The target was a lipoate–protein ligase from Thermofilum sp.

Target sequence: MTVYGEAVRRARKGLIRVRVVMNMEREEVVEARISGDFFAYPEDVVWKLEEALKGAPITEVSARITAALKEAKLVGCSPSDFAETIIEAIKRAGGGV

Starting nanobody, numbered sequentially: EVQLVESGGGLVQAGDSLRLSCTASGRTSDIEVMAWFRQAPGKEREFVSVIVLIFDRTDYADSVRGRFSISADSAKNTVYLQMNSLKPEDTAVYYCAVLGPGVAFVLSDPSSYDHWGQGTQVTVSS

All structures were computed, and every change in binding reflects how a prediction rated the interface, not a measurement.

Design 1 was E32W+I54Q. The binder's Glu32, in CDR1, had formed salt bridges with target Arg17 and Arg19, while Ile54, in CDR2, lay against target Arg19 and Arg33, with a backbone hydrogen bond to the latter. Predicted affinity fell relative to the starting nanobody, which remained the reference. No reliable pose emerged, and losing either the charge or the hydrophobic packing could have been responsible.

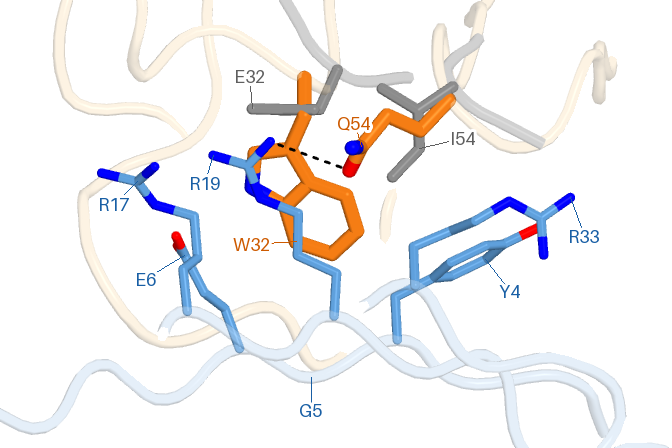
E32W+I54Q near target Arg17, Arg19 and Arg33, with old side chains in gray, new ones in orange and target residues in blue. The close-ups each come from a single predicted structure, whose polar contacts are dashed; the text follows the consensus of the predictions, so the two can differ.

Design 2 was D59G+L107Y. Asp59 in CDR2 had hydrogen-bonded to target Thr2, and Leu107 in CDR3 had paired with the Thr2 backbone and touched Tyr4. Predicted affinity for the target was reduced, and the pose was uncertain. Glycine removed a polar side chain and tyrosine added bulk, but their effects could not be separated.

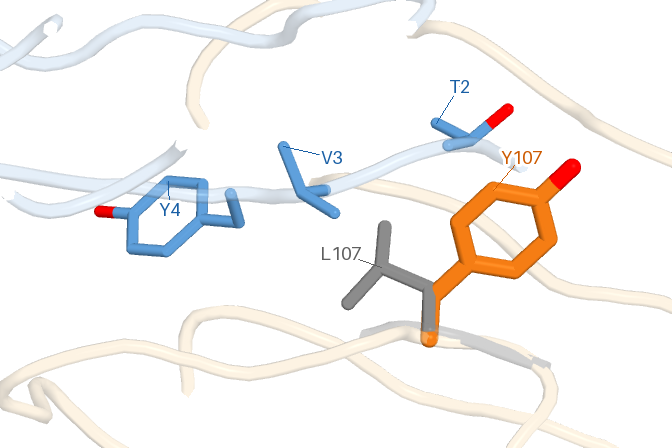
L107Y laid onto the earlier pose, with target Thr2, Val3 and Tyr4.

Design 3, I54K+L107Y, replaced the isoleucine beside target Arg19 and Arg33 and the leucine beside target Thr2 and Tyr4. It was classed as affinity-reducing in the prediction and could not be placed reliably. Lysine may have been repelled by the arginines, although Tyr107 was an equally possible cause.

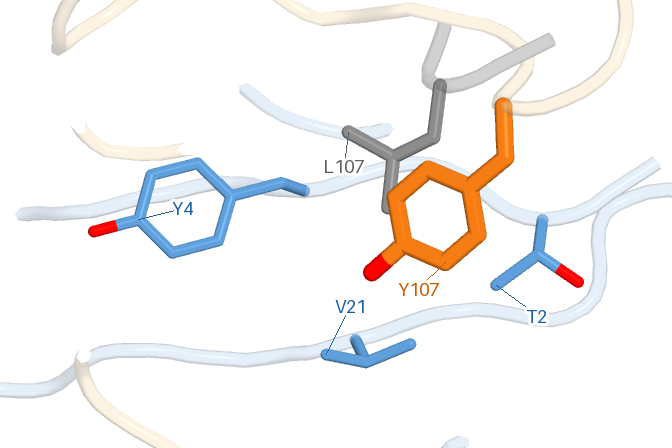
L107Y with target Thr2, Tyr4 and Val21.

Design 4 was F55T+F105Y. Phe55 in CDR2 had covered target Val21, Glu31, Ala32 and Arg33, and Phe105 in CDR3 had met target Tyr4 through packing and a backbone hydrogen bond. The variant gave a predicted affinity loss, with no dependable pose. Threonine probably covered less of the sheet, though the added hydroxyl at 105 may also have mattered.

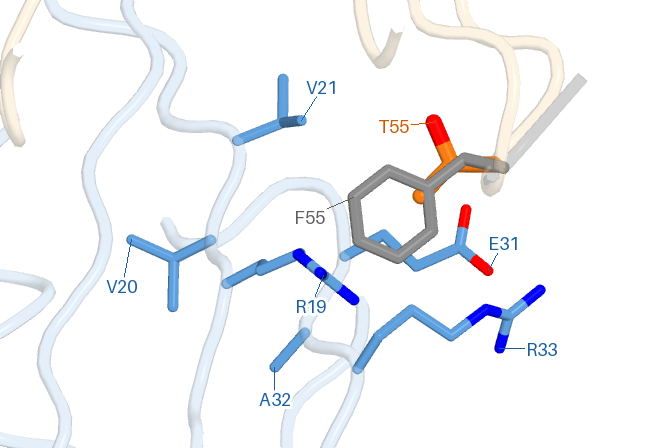
F55T with target Val21, Glu31, Ala32 and Arg33.

Design 5, A104F, enlarged a CDR3 alanine that had rested on Arg92 in the target's helix. Predicted affinity was reduced. The binding mode was unresolved, leaving no contacts to explain why.

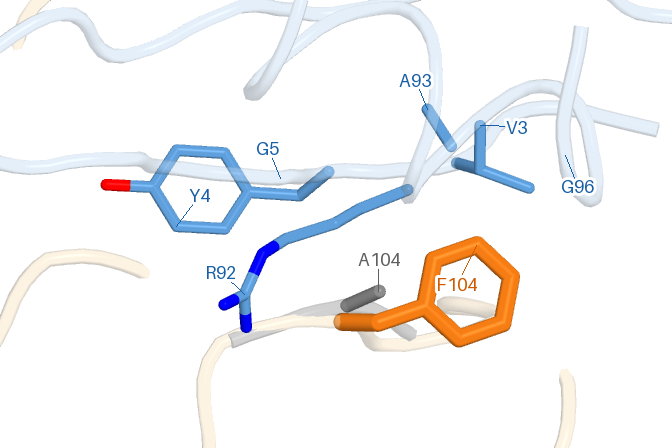
A104F with target Val3, Tyr4, Arg92 and Ala93.

Design 6, A104F+F105L, changed the alanine on target Arg92 together with the phenylalanine on target Tyr4. The pair was predicted to be strongly affinity-enhancing and became the reference. Phe104 made a backbone hydrogen bond to target Arg92 and lay against Gly94 and Gly95. Leu105 kept the backbone bond to target Tyr4, which the binder's Leu99 now touched, while the hydrogen bonds from Asp59 and Val103 disappeared. Since A104F alone had scored poorly, the smaller neighbor may have helped the ring settle in this background.

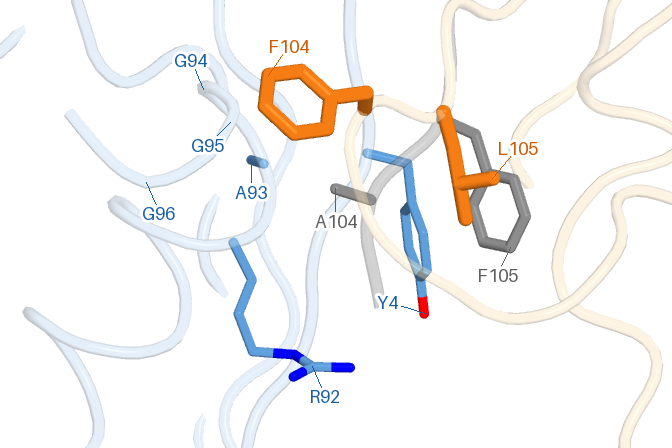
A104F+F105L with target Tyr4, Arg92, Gly94 and Gly95, the old binder laid onto the new pose.

Design 7, I54V+L105F, shortened the isoleucine on target Arg19 and Arg33 and reverted the leucine bonded to target Tyr4. A large predicted affinity loss followed, without a trustworthy pose. The reversion recreated the CDR3 of design 5, so valine could not be singled out.

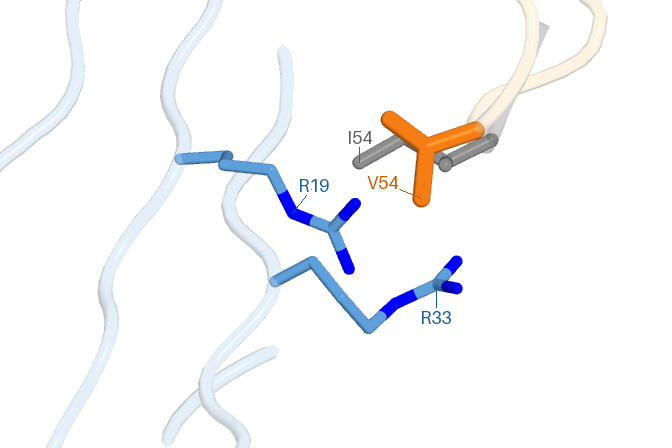
I54V with target Arg19 and Arg33.

Design 8, V106H, replaced the CDR3 valine lying against target Met1. Predicted affinity was sharply reduced, and the placement became uncertain. A larger, polar ring was plausibly a poor partner for methionine.

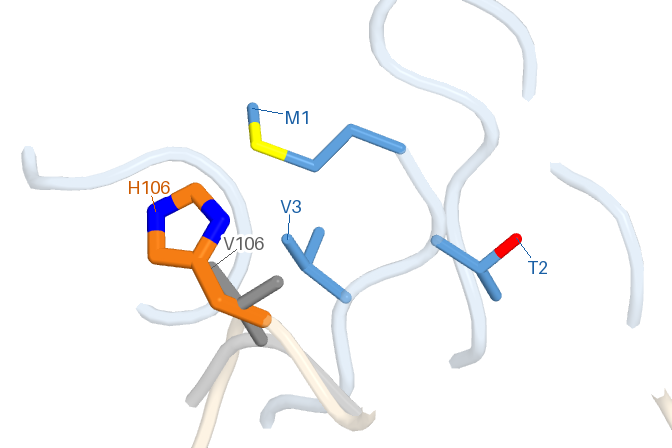
V106H laid onto the earlier pose, with target Met1, Thr2 and Val3.

Design 9, F55Y, added a hydroxyl to the ring covering target Val21, Glu31, Ala32 and Arg33. The prediction classed it as strongly affinity-reducing and yielded no firm pose. This patch seemed to prefer a wholly nonpolar ring, perhaps because a buried hydroxyl would lack a partner.

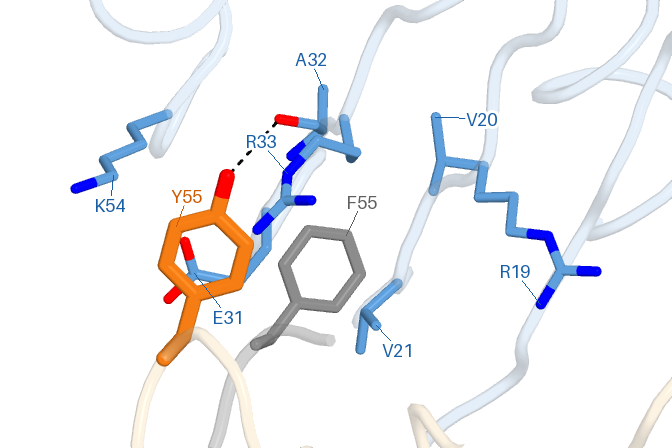
F55Y with target Val21, Glu31, Ala32 and Arg33.

Design 10 was V103G+L105F. Val103 in CDR3 had touched target Arg92, and Leu105 had paired with the target Tyr4 backbone. The variant showed a large predicted affinity loss and no reliable pose, leaving each substitution's share unknown.

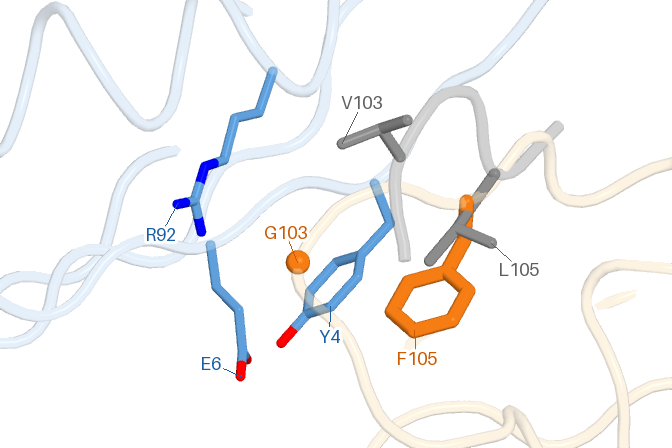
V103G+L105F with target Tyr4, Glu6 and Arg92.

Design 11 was V103G alone, removing the side chain that touched target Arg92. Predicted affinity again dropped steeply, with the pose unresolved. In this background, the loop may have needed valine's contact or its stiffer backbone.

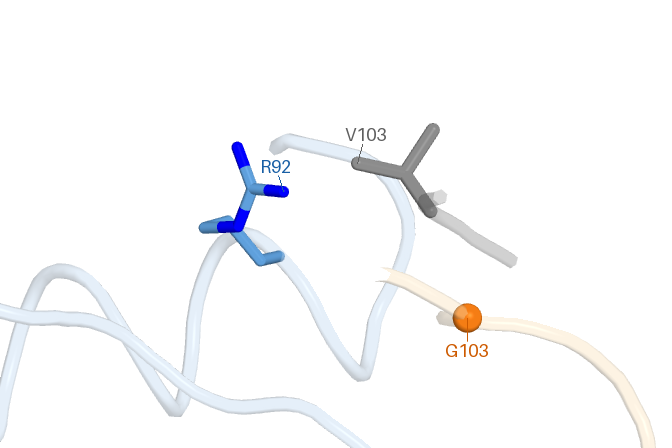
V103G laid onto the earlier pose, with target Arg92.

Design 12, F104L+L105Q, replaced the ring on target Gly94 and Gly95 and the leucine bonded to target Tyr4. It was predicted to be strongly affinity-reducing and had no dependable placement. A smaller hydrophobic surface at 104 or added polarity at 105 could have been the cause.

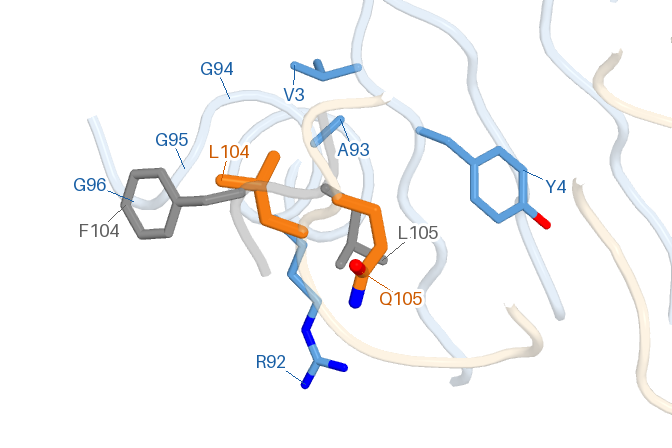
F104L+L105Q with target Tyr4, Arg92, Gly94 and Gly95.

Design 13 was R57W+L105F. In the reference, Arg57 of CDR2 had touched target Val30, and Leu105 had paired with target Tyr4. The variant produced a large predicted affinity gain and became the reference. Trp57 spread across target Thr2, Val21, Val30 and Glu31, and Phe105 kept the backbone bond. Glu32 gained a hydrogen bond to target Tyr4, which Leu107 also touched, while Phe104 gave up its Arg92 hydrogen bond and Gly94 contact and reached target Ala93. This sequence differed from design 5 only by R57W, so the tryptophan accounted for that contrast, probably by burying the exposed valines under its broad ring.

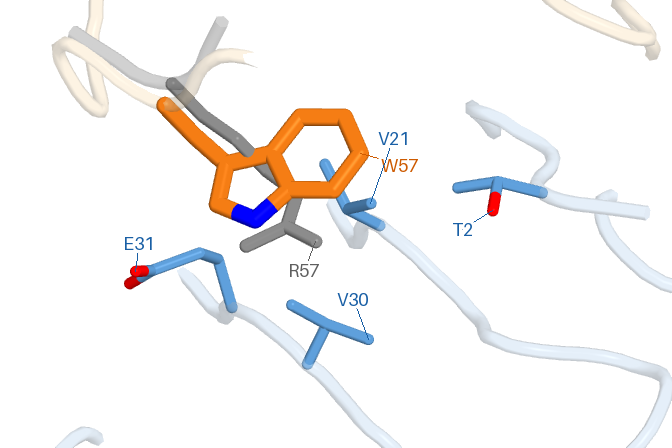
R57W with target Thr2, Val21, Val30 and Glu31.

Design 14, L99F+V103P, altered the CDR3 leucine that grazed target Tyr4 and the valine on target Arg92. Predicted affinity was greatly reduced. Phe99 still only grazed Tyr4, and Pro103 made a backbone hydrogen bond to target Glu6. However, the binder's Val33 lost contact with target Tyr4, and Val106 and Leu107 left target Val3, suggesting that the added bulk or rigidity had shifted the loop.

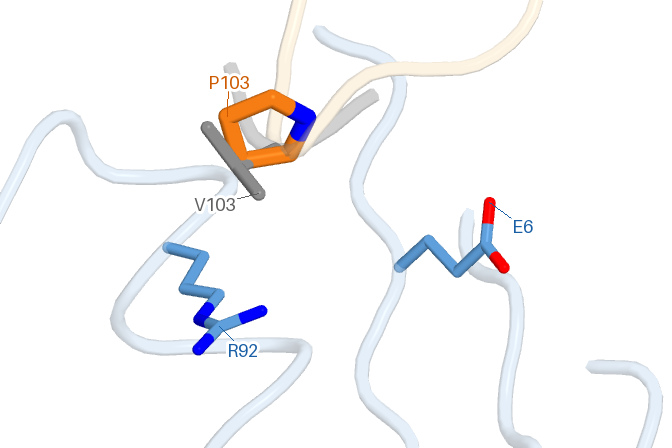
V103P with target Glu6 and Arg92.

Design 15 was V106T+L107I. Val106 had touched target Met1 and Val3, and Leu107 had lain along target Thr2, Val3 and Tyr4. The pair was classed as strongly affinity-reducing in the prediction. Thr106 retained only Met1, and Ile107 only Thr2, including the backbone bond. Phe104 gained contacts with target Gly5, Glu6 and Ala89, but these apparently did not offset the thinner packing along the strand.

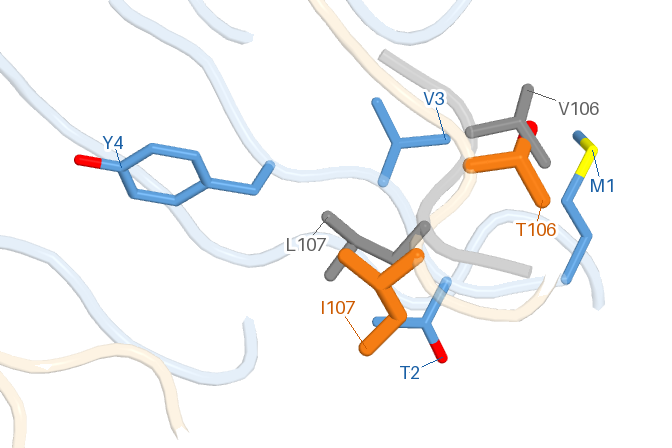
V106T+L107I with target Met1, Thr2, Val3 and Tyr4.

Design 16, I54P+D59H, replaced the isoleucine on target Arg19 and Arg33 and an aspartate now only marginally near target Thr2. It gave a large predicted affinity loss and no firm pose. Proline lacks an amide hydrogen and may have disturbed the backbone bond to Arg33, although histidine's effect was not isolated.

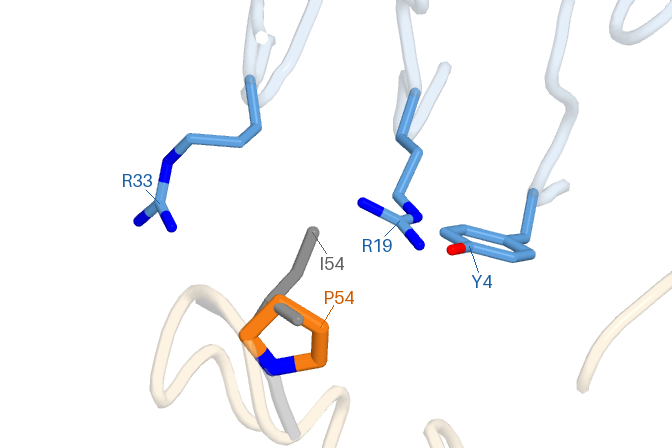
I54P with target Tyr4, Arg19 and Arg33.

Design 17 applied V103G to the reference carrying Trp57 and Phe105, again removing the valine on target Arg92. Predicted affinity improved, and this became the reference. Gly103 only brushed target Tyr4, Gly5 and Glu6, but Phe104 gained Gly5, Glu6 and Ala89, while Val106 and Leu107 lost target Val3. Glycine may have freed the ring to settle between strand and helix. Design 10 differed only in lacking Trp57, suggesting that flexibility helped once CDR2 was firmly anchored.

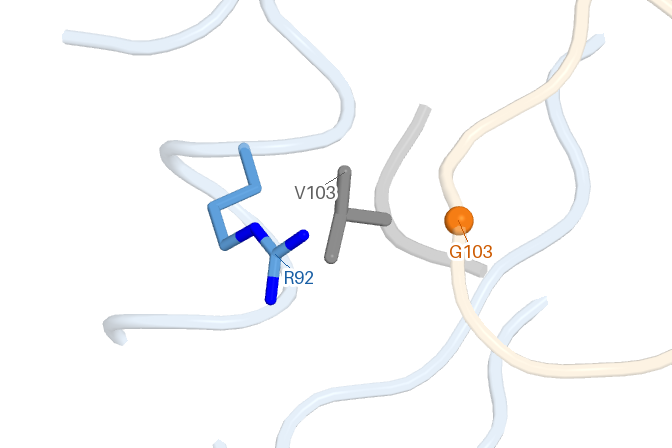
V103G with target Arg92.

Design 18 was V52W+V106D. Val52 in CDR2 had sat against target Tyr4 and Val21, and Val106 against target Met1. The prediction marked it strongly affinity-reducing, with no reliable pose. Tryptophan may have overfilled its site, or aspartate may have brought charge into a nonpolar contact.

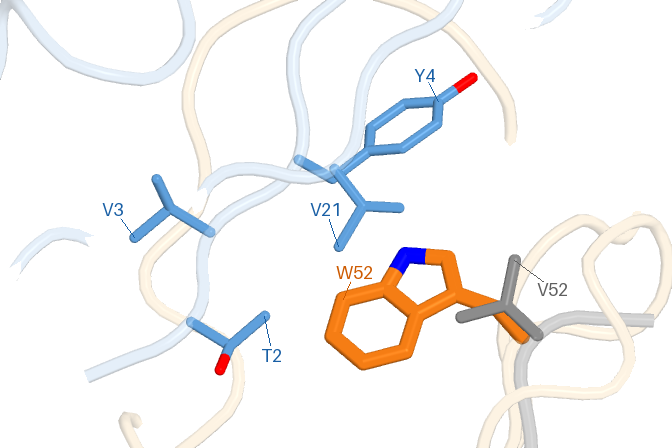
V52W with target Thr2, Val3, Tyr4 and Val21.

Design 19 was F104Y+F105L. Phe104 had nestled among target Val3, Gly5, Glu6, Ala89, Arg92 and Ala93, and Phe105 had paired with the target Tyr4 backbone. A large predicted affinity loss resulted. Tyr104 kept only Arg92, Leu105 preserved the backbone bond, and Glu32 gained a salt bridge to target Arg19. The hydroxyl probably kept the ring out of its groove, though F105L may have contributed.

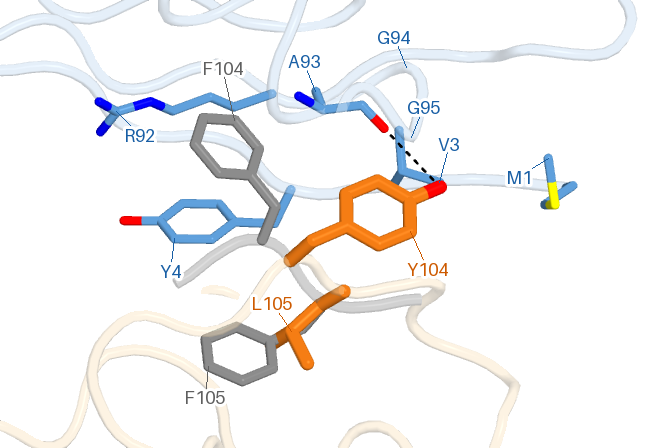
F104Y+F105L with target Val3, Tyr4, Arg92 and Ala93.

The best was design 17, carrying R57W+V103G+A104F, with a confidently modelled interface and predicted affinity far above that of the start.

Final sequence: EVQLVESGGGLVQAGDSLRLSCTASGRTSDIEVMAWFRQAPGKEREFVSVIVLIFDWTDYADSVRGRFSISADSAKNTVYLQMNSLKPEDTAVYYCAVLGPGGFFVLSDPSSYDHWGQGTQVTVSS

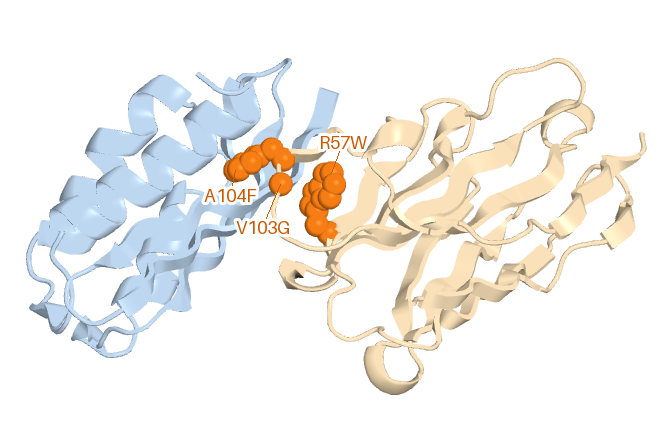
The final complex, with the target in pale blue, the binder in pale orange and side chains that differ from the start as orange spheres.

Overall, the predictions favored hydrophobic cover of the target's sheet by CDR2: tryptophan at binder position 57 over target Val21 and Val30, an unhydroxylated phenylalanine at 55, and the retained Val52 and Ile54. In CDR3, they favored backbone pairing of Phe105 and Leu107 with target Tyr4 and Thr2, a nonpolar Val106 against target Met1, and Phe104 between the target's first strand and its helix at Ala89, Arg92 and Ala93. The binder's Glu32 supplied a further hydrogen bond to target Tyr4.

Context mattered, since Phe104 needed Leu105 or Trp57 alongside it, and Gly103 helped only in the Trp57 background. The predictions argued most directly against tyrosine at 55 and histidine at 106. On the weaker evidence of paired substitutions, they also disfavored polar or charged side chains at 54 and 104 to 106, proline at 54 or 103, extra bulk at 52, and replacing Leu107.